Nanobody variants against a TusE/DsrC/DsvC family sulfur relay protein

The target was a TusE/DsrC/DsvC family sulfur relay protein from Thermodesulfobacteriota: MTSIESTGQPALILCTEDGTEIEFDEEGYFMDETQWSEAVCRKLAAQCGLTEMQDQHWKVLYAYREFYAYNGRAPLNKHLKSATGMSVLEMERLFPGGLKNGARRLCGLPNPKTCQ

The starting nanobody, numbered sequentially rather than by an antibody scheme, was: QLQLVESGGGLVQAGGSMRLSCAASRNIDLSSVGWHRQAPGKQRELVAKIFLAATDYADSVKGRFTISRDNTKNTVYLQMNSLKVEDTAVYYCAAVDLDILKKYWGQGTQVTVSS

The two are predicted to dock like this:
């Protein structure tokens, strides 16, 4: 019998260097959003081919987190544009999977209940 | 732990100007930093915030107040012009550490606008 760490859910489990297992749901979102960190984010990004996180990547990810901190929901593209000074196309090009299937998962916000 | 210290408050005549400062104990470049105020008998309200390229202002202060930051000093400023009696409040600095989504508050500074 698997004692502690078996979930049967996630397609992805990340182990940190201190032995902590970070679990993701079947859609790739954090099951515990407090486990987000830049280090974890870099590991996730590398798994989808983004091996070097640049300042522009962090601006976008932190724009998601900033909006969520104040509003309790994910930002729309217009909020991301305003915060980062980038066009939607520029932001889409930064992430494998674009904003919806890339940055939205990397930014560490919980699974959207109604839409993606 | 992030500590925030406000300064610059005091008494000013209506129509005057005042600049508030919020000094942070560590780097806040990727933090969302803002000013809130609470007048007697009212709820605390967001006055202005700054994050990266974005600034946001309450409607009641647009065109009169300007938020800015000096990252070399870990300090955020609120320049308040054309002050009105209704701007009288305790002004609080707040910062959100976006790594852990935790909000930190200063102890506040009194701004009193006399007619």
């Amino acid at each position: 019998m698997t004692s502690i760490e078996s979930t049967g859910q996630p397609a992805l489990i990340l182990c940190t260097e201190d032995g902590t297992e970070i679990e993701f749901d079947e859609e790739g979102y954090f099951m515990d959003e407090t486990q987000w960190s830049e280090a974890v984010c870099r590991k996730l990004a590398a798994q989808c081919g983004l091996t070097e996180m640049q300042d522009q990547h962090w601006k976008v990810l932190y724009a998601y987190r900033e909006f969520y901190a104040y509003n309790g929901r994910a930002p729309l593209n217009k909020h991301l544009k305003s915060a980062t000074g980038m066009s939607v196309l520029e932001m889409e090009r930064l992430f494998p999977g674009g904003l919806k299937n890339g940055a939205r998962r990397l930014c560490g916000l919980p699974n959207p209940k109604t839409c993606q | 732990q992030l500590q925030l210290v406000e300064s610059g408050g005091g008494l000013v005549q209506a129509g005057g100007s005042m600049r508030l400062s919020c000094a942070a104990s560590r780097n806040i470049d990727l933090s969302s930093v803002g000013w809130h105020r609470q007048a007697p008998g009212k709820q605390r309200e967001l006055v202005a915030k700054i994050f990266l390229a974005a600034t946001d202002y309450a409607d009641s202060v647009k065109g009169r107040f300007t938020i800015s930051r000096d990252n070399t000093k870990n300090t955020v400023y609120l320049q308040m012009n054309s002050l009105k009696v209704e701007d009288t409040a305790v002004y609080y600095c707040a910062a959100v550490d976006l790594d852990i989504l935790k909000k930190y508050w200063g102890q506040g500074t009194q701004v009193t606008v006399s007619s």

Every structure and outcome below was predicted by computer, with nothing measured in a lab.

Round 1. The replacement p.Lys49Met, in the binder's CDR2, was expected to give a weaker binder. Lys49 had formed a salt bridge with target Glu66 and rested against target Tyr70. Methionine kept the tyrosine contact but had no charge to offer the glutamate. The pose also shifted: new contacts formed with target Glu66, Phe67 and Tyr70, while binder Leu30 and Phe51 left target Tyr62 and binder Ser32 lost its hydrogen bond to Tyr70. The salt bridge probably helped hold the nanobody in register, and the starting design remained the parent sequence.

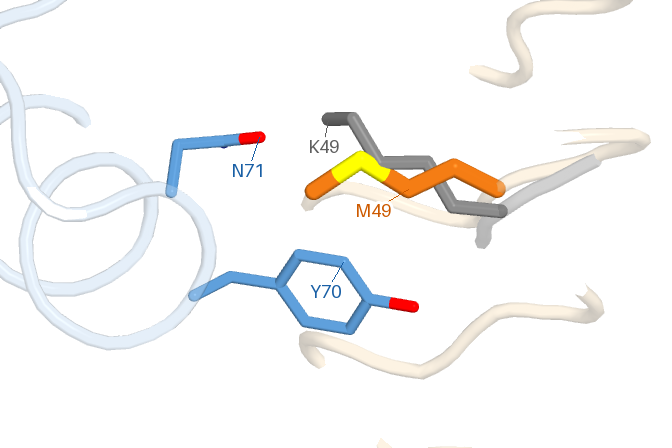
The p.Lys49Met site near target Tyr70 and Asn71, with the old binder laid onto the new pose, the old side chain in gray, the new one in orange and target residues in blue. Throughout, dashed lines are the polar contacts of just the one model drawn; the text goes by what most predictions agree on, which may be fewer bonds.

Round 2. With p.Ser32Met in CDR1, the nanobody was expected to be a much weaker binder. Ser32 had nestled against Glu66 and Tyr70 on a target helix, hydrogen bonding to both. Methionine is longer and has no hydroxyl, so it may have crowded the site while giving up those bonds. The variant could not be placed reliably on the target and was set aside.

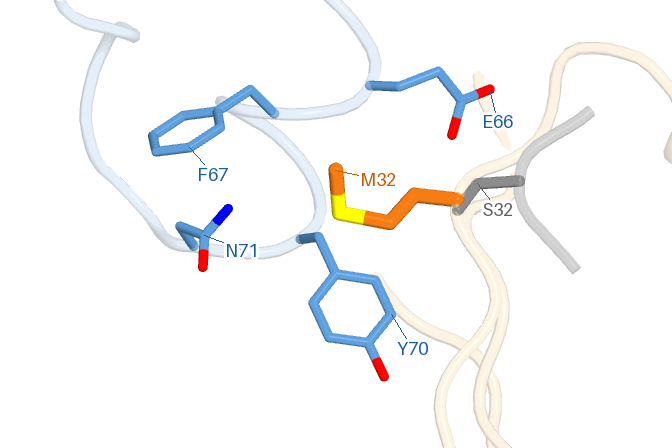
Binder p.Ser32Met beside target Glu66, Phe67, Tyr70 and Asn71.

Round 3. A much weaker binder was also expected from p.Ser32Leu. Leucine's branched hydrocarbon could not reproduce the serine's hydrogen bonds to target Glu66 and Tyr70. No dependable pose emerged to show whether lost bonds or added bulk mattered more.

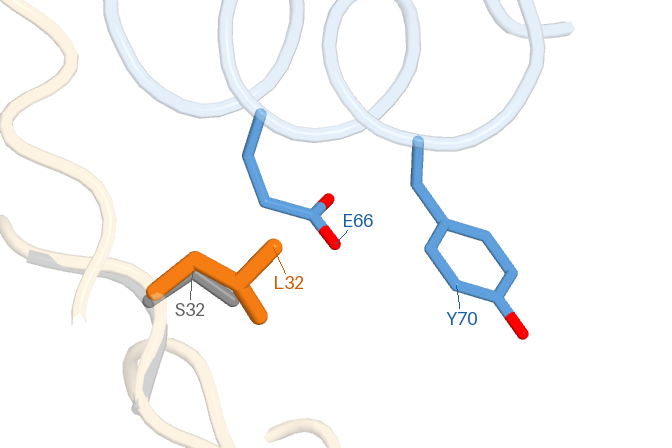
Binder p.Ser32Leu with target Glu66 and Tyr70.

Round 4. In CDR3, p.Leu98Tyr was expected to make the nanobody a far weaker binder. Leu98 had lain against target Tyr62 and Glu66, with a backbone hydrogen bond to target Arg65. Tyrosine kept all of that and added packing against target Arg65 and Ala69. However, binder Ser32 lost its hydrogen bond to Glu66, and binder Asp99 lost its bonds to Tyr62 and Arg65. The larger ring seemed to gain surface at the expense of its neighbours' polar contacts, and leucine stayed.

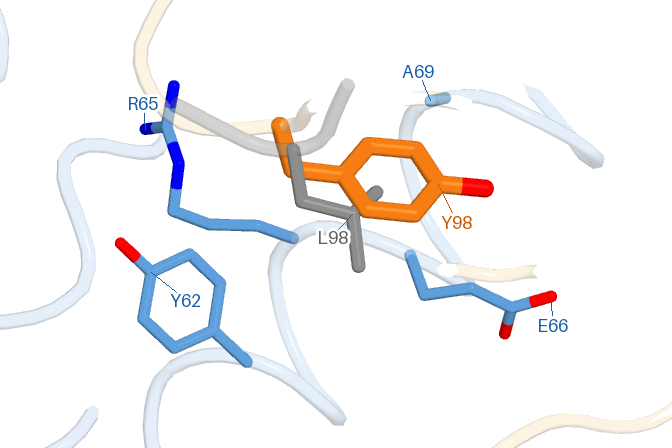
Binder p.Leu98Tyr among target Tyr62, Arg65, Glu66 and Ala69.

Round 5. The p.Ser32Tyr variant was expected to be a much weaker binder than the parent sequence. Tyrosine has a hydroxyl, but carries it at the far end of a large ring, probably too far out to mimic serine's bonds to target Glu66 and Tyr70. The modelled complex was too uncertain to confirm this.

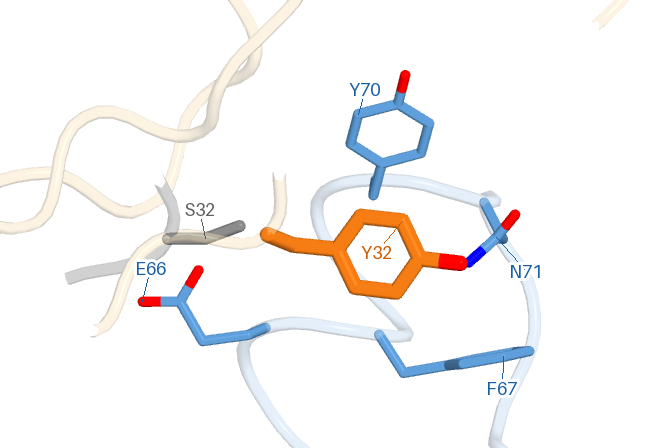
Target Glu66, Phe67, Tyr70 and Asn71 around binder p.Ser32Tyr.

Round 6. For p.Leu98His, the expectation was a far weaker binder. Leucine's fit against target Tyr62 and Glu66 gave way to no trustworthy arrangement. Taken with the tyrosine result, this suggested that the site suited an aliphatic side chain better than a flat, partly polar ring.

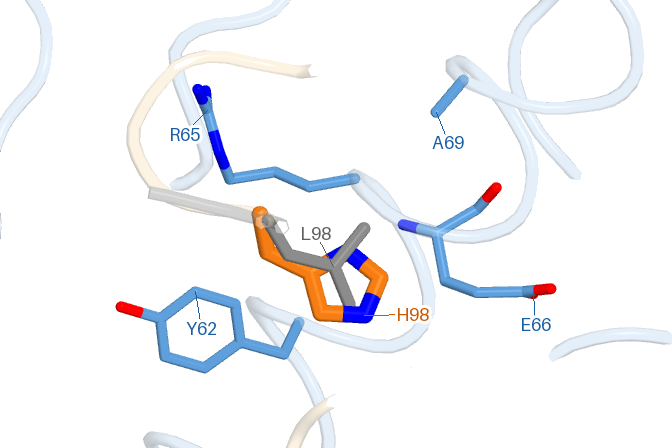
Binder p.Leu98His with target Tyr62, Arg65, Glu66 and Ala69.

Round 7. The CDR2 replacement p.Phe51Pro was expected to yield a much weaker binder. Phe51 had spanned target Tyr62, Ala63, Glu66 and Ala83. Proline offers far less surface and restricts the backbone, so it may also have disturbed the nearby main-chain hydrogen bond between binder Ala53 and target Ala83. The variant's pose was unresolved, and the parent sequence was unchanged.

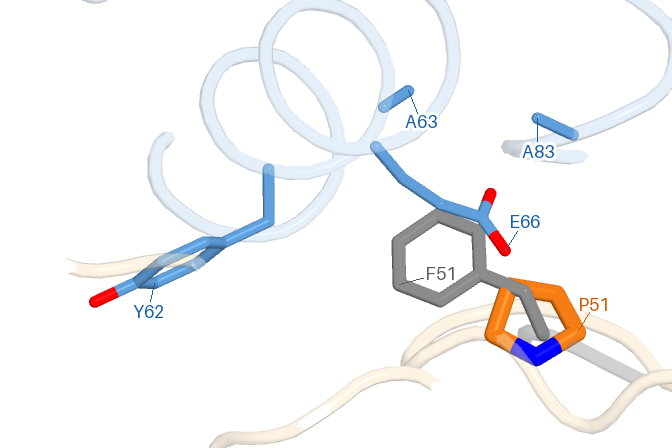
Binder p.Phe51Pro facing target Tyr62, Ala63, Glu66 and Ala83.

Round 8. With p.Leu30Tyr in CDR1, the nanobody was expected to be a stronger binder. Leu30 had touched only target Tyr62. Tyrosine kept that contact, extended to target Trp58 and Lys59, and hydrogen bonded to target Asp55, while binder Asp99 also settled against Tyr62. A ring tipped with a hydroxyl appeared well matched to this stretch of helix, where aromatic surface adjoins an acidic group. This variant became the parent sequence.

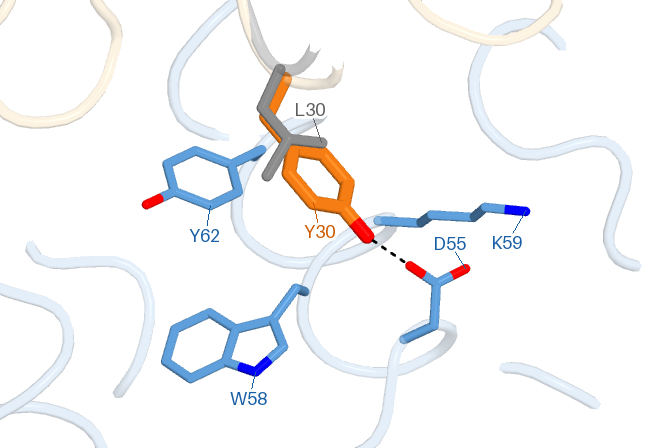
Binder p.Leu30Tyr alongside target Asp55, Trp58, Lys59 and Tyr62.

Round 9. Made on the new parent sequence, p.Ser32Thr was expected to produce a much weaker binder. Threonine retains the hydroxyl that serine had offered target Glu66 and Tyr70 and adds only a methyl group, yet no reliable complex was predicted. That pointed to a tight limit on size or shape at this position.

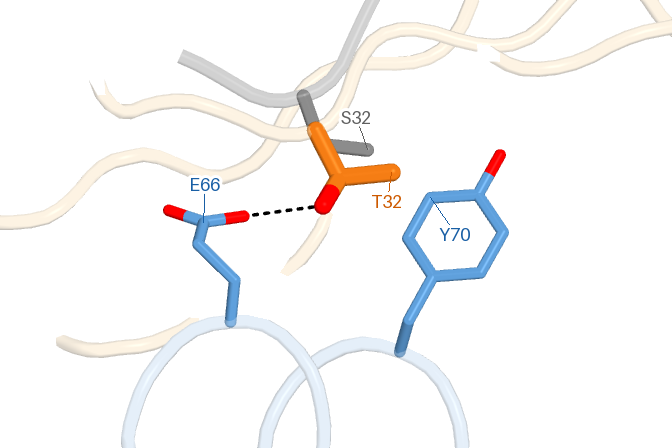
Binder p.Ser32Thr next to target Glu66 and Tyr70.

Round 10. The replacement p.Ser32Ile was likewise expected to give a far weaker binder. Isoleucine branches close to the backbone, as threonine does, and also lacks a hydroxyl for target Glu66 and Tyr70. Either feature could explain why its placement was uncertain, and Ser32 was kept.

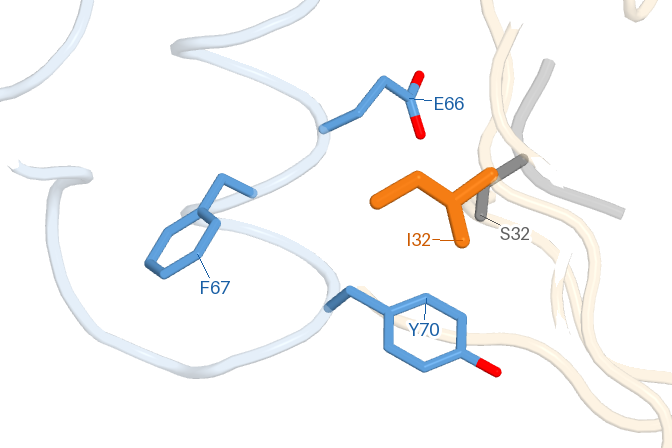
Binder p.Ser32Ile near target Glu66, Phe67 and Tyr70.

Round 11. In CDR3, p.Leu101Phe was expected to make the nanobody a much stronger binder. Leu101 had leaned on target Arg65 and Tyr68, and phenylalanine held both while also covering target Ala69. Its broad ring plausibly fitted this surface better, since arginine and tyrosine both make good partners for an aromatic face. Binder Val96 lost contact with target Tyr70, apparently an affordable cost. Phe101 joined Tyr30 in the parent sequence.

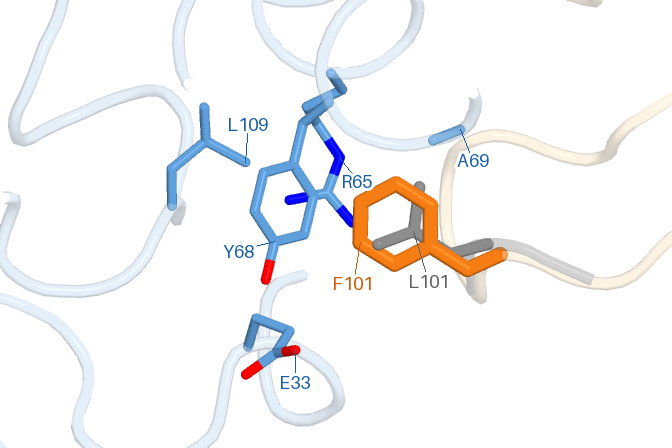
Binder p.Leu101Phe with target Glu33, Arg65, Tyr68, Ala69 and Leu109.

Round 12. Repeated with Phe101 present, p.Ser32Thr was again expected to give a much weaker binder. Serine had still been bonded to target Glu66 and Tyr70 in the parent sequence, whereas the threonine variant had no credible pose. Better packing in CDR3 did not seem to relax the demands on this position.

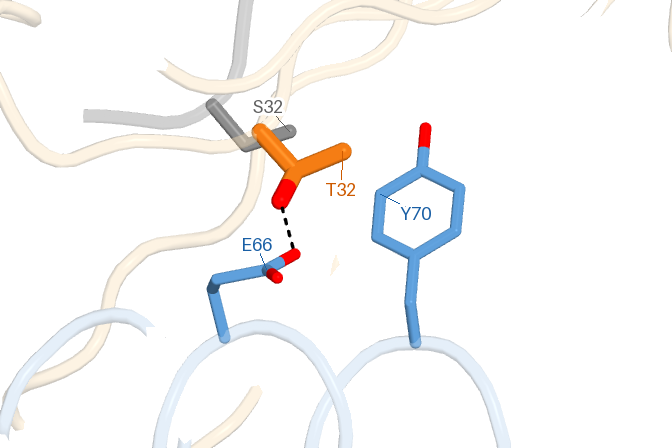
Target Glu66 and Tyr70 beside binder p.Ser32Thr.

Round 13. From p.Phe51Arg, a far weaker binder was expected. The phenyl ring had covered a largely nonpolar patch that included target Tyr62, Ala63 and Ala83. Arginine might in principle have paired with target Glu66, but no convincing complex supported that. As with proline, losing the broad hydrophobic face was a likely cause.

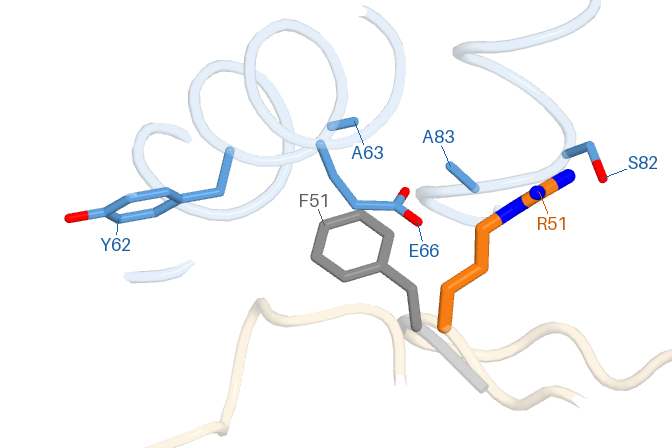
Binder p.Phe51Arg among target Tyr62, Ala63, Glu66, Ser82 and Ala83.

Round 14. The neighbouring CDR2 replacement, p.Leu52Gly, was expected to leave the nanobody a much weaker binder. In the parent sequence, Leu52 had rested on target Lys59 and Ala83. Glycine removed that side chain and may have loosened the loop, although the variant's structure was too doubtful to tell. Leucine was retained.

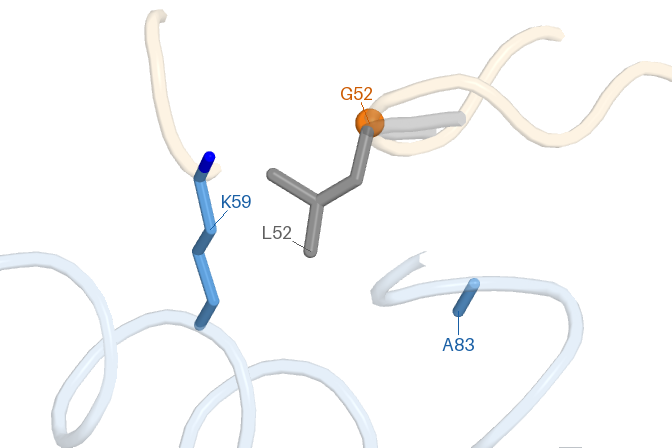
Binder p.Leu52Gly near target Lys59 and Ala83, with the variant laid onto the pose of the parent sequence.

Round 15. Carrying p.Ser32Trp, the nanobody was expected to be a far weaker binder. Tryptophan, the largest side chain, presumably could not fit where serine had tucked against target Glu66 and Tyr70. Like the earlier replacements here, it gave no well-defined binding mode.

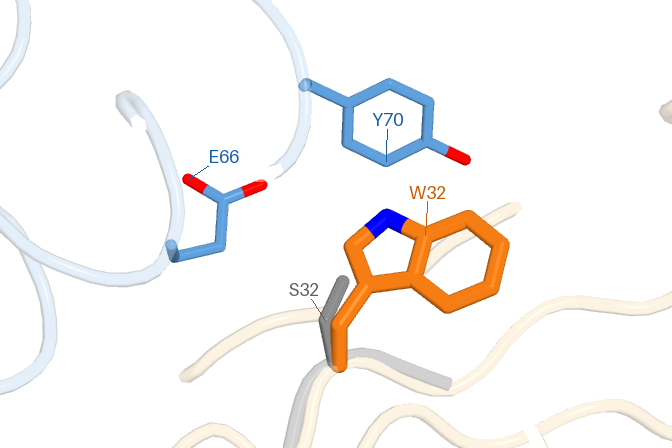
Binder p.Ser32Trp with target Glu66 and Tyr70.

Round 16. The CDR3 replacement p.Asp99Glu was expected to give a stronger binder. Asp99 had touched and hydrogen bonded to target Tyr62. Longer by one methylene, glutamate left that residue to lie along target Trp36, Ser37 and Glu38, and hydrogen bonded to the backbone of Glu38. Its own backbone bond to target Arg65 survived, though binder Leu98 no longer packed against that arginine. Both acids sat near the negative charge of Glu38, so the gain probably came from reach rather than relief of repulsion. Glu99 entered the parent sequence.

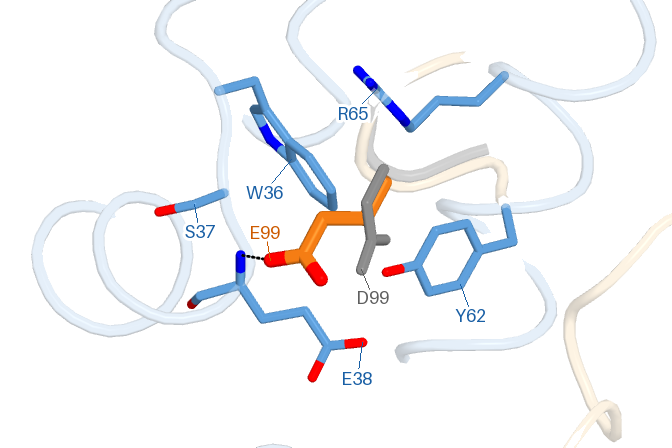
Binder p.Asp99Glu with target Trp36, Ser37, Glu38, Tyr62 and Arg65.

Round 17. At the same position, p.Glu99His was expected to make a weaker binder. Histidine touched and hydrogen bonded to target Glu38 and Tyr62 and kept the backbone bond to target Arg65, against which binder Leu98 packed once more. It removed the charge repulsion, but gave up target Trp36, Ser37 and the bond to the Glu38 backbone. Those contacts may have been worth more, though the exchange alone did not clearly explain the result. Glutamate stayed.

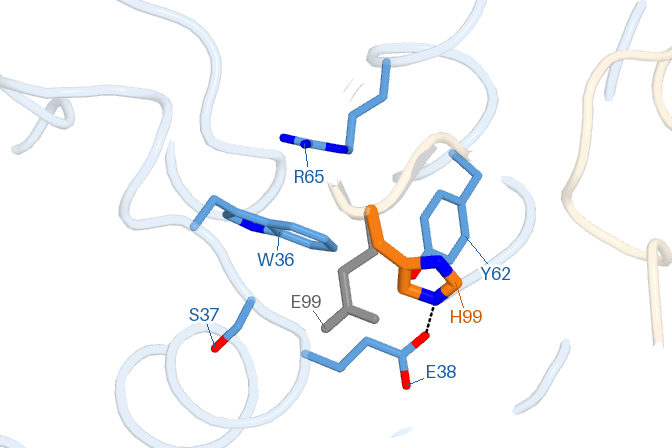
Binder p.Glu99His with target Trp36, Ser37, Glu38, Tyr62 and Arg65.

The best design combined p.Leu30Tyr, p.Asp99Glu and p.Leu101Phe, had a confidently predicted interface, and was expected to be a much stronger binder than the start: QLQLVESGGGLVQAGGSMRLSCAASRNIDYSSVGWHRQAPGKQRELVAKIFLAATDYADSVKGRFTISRDNTKNTVYLQMNSLKVEDTAVYYCAAVDLEIFKKYWGQGTQVTVSS

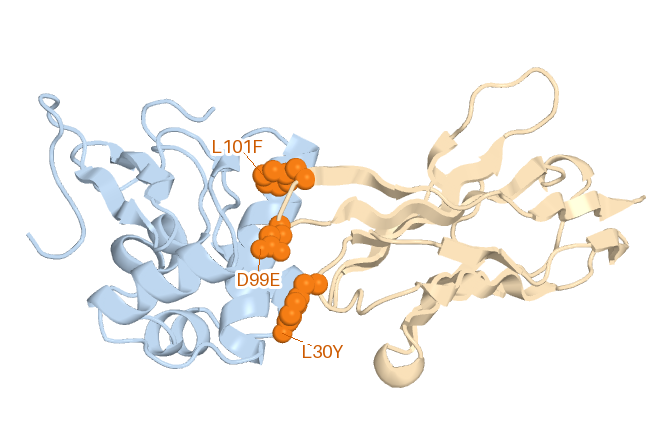
The whole final complex, with the target in pale blue, the binder in pale orange and the side chains that differ from the start as orange spheres.

Against this target, the predictions favored a binder anchored on the helix face running from target Tyr62 to Tyr70. Target Glu66 and Tyr70 were best served by a small hydroxyl-bearing side chain, binder Ser32, and a positive charge, binder Lys49. Hydrophobic packing came from the binder's aromatic Phe51 and aliphatic Leu52 and Leu98, alongside backbone hydrogen bonds to target Arg65 and Ala83.

Around that core, the predictions favored longer reach from the binder: tyrosine at 30 toward target Asp55 and Trp58, glutamate at 99 toward target Trp36 through Glu38, and phenylalanine at 101 over target Arg65, Tyr68 and Ala69. They disfavored enlarging binder Ser32 even to threonine, removing the charge at 49, trading Phe51 for proline or arginine, stripping the side chain from 52, and placing tyrosine or histidine at 98 or histidine at 99.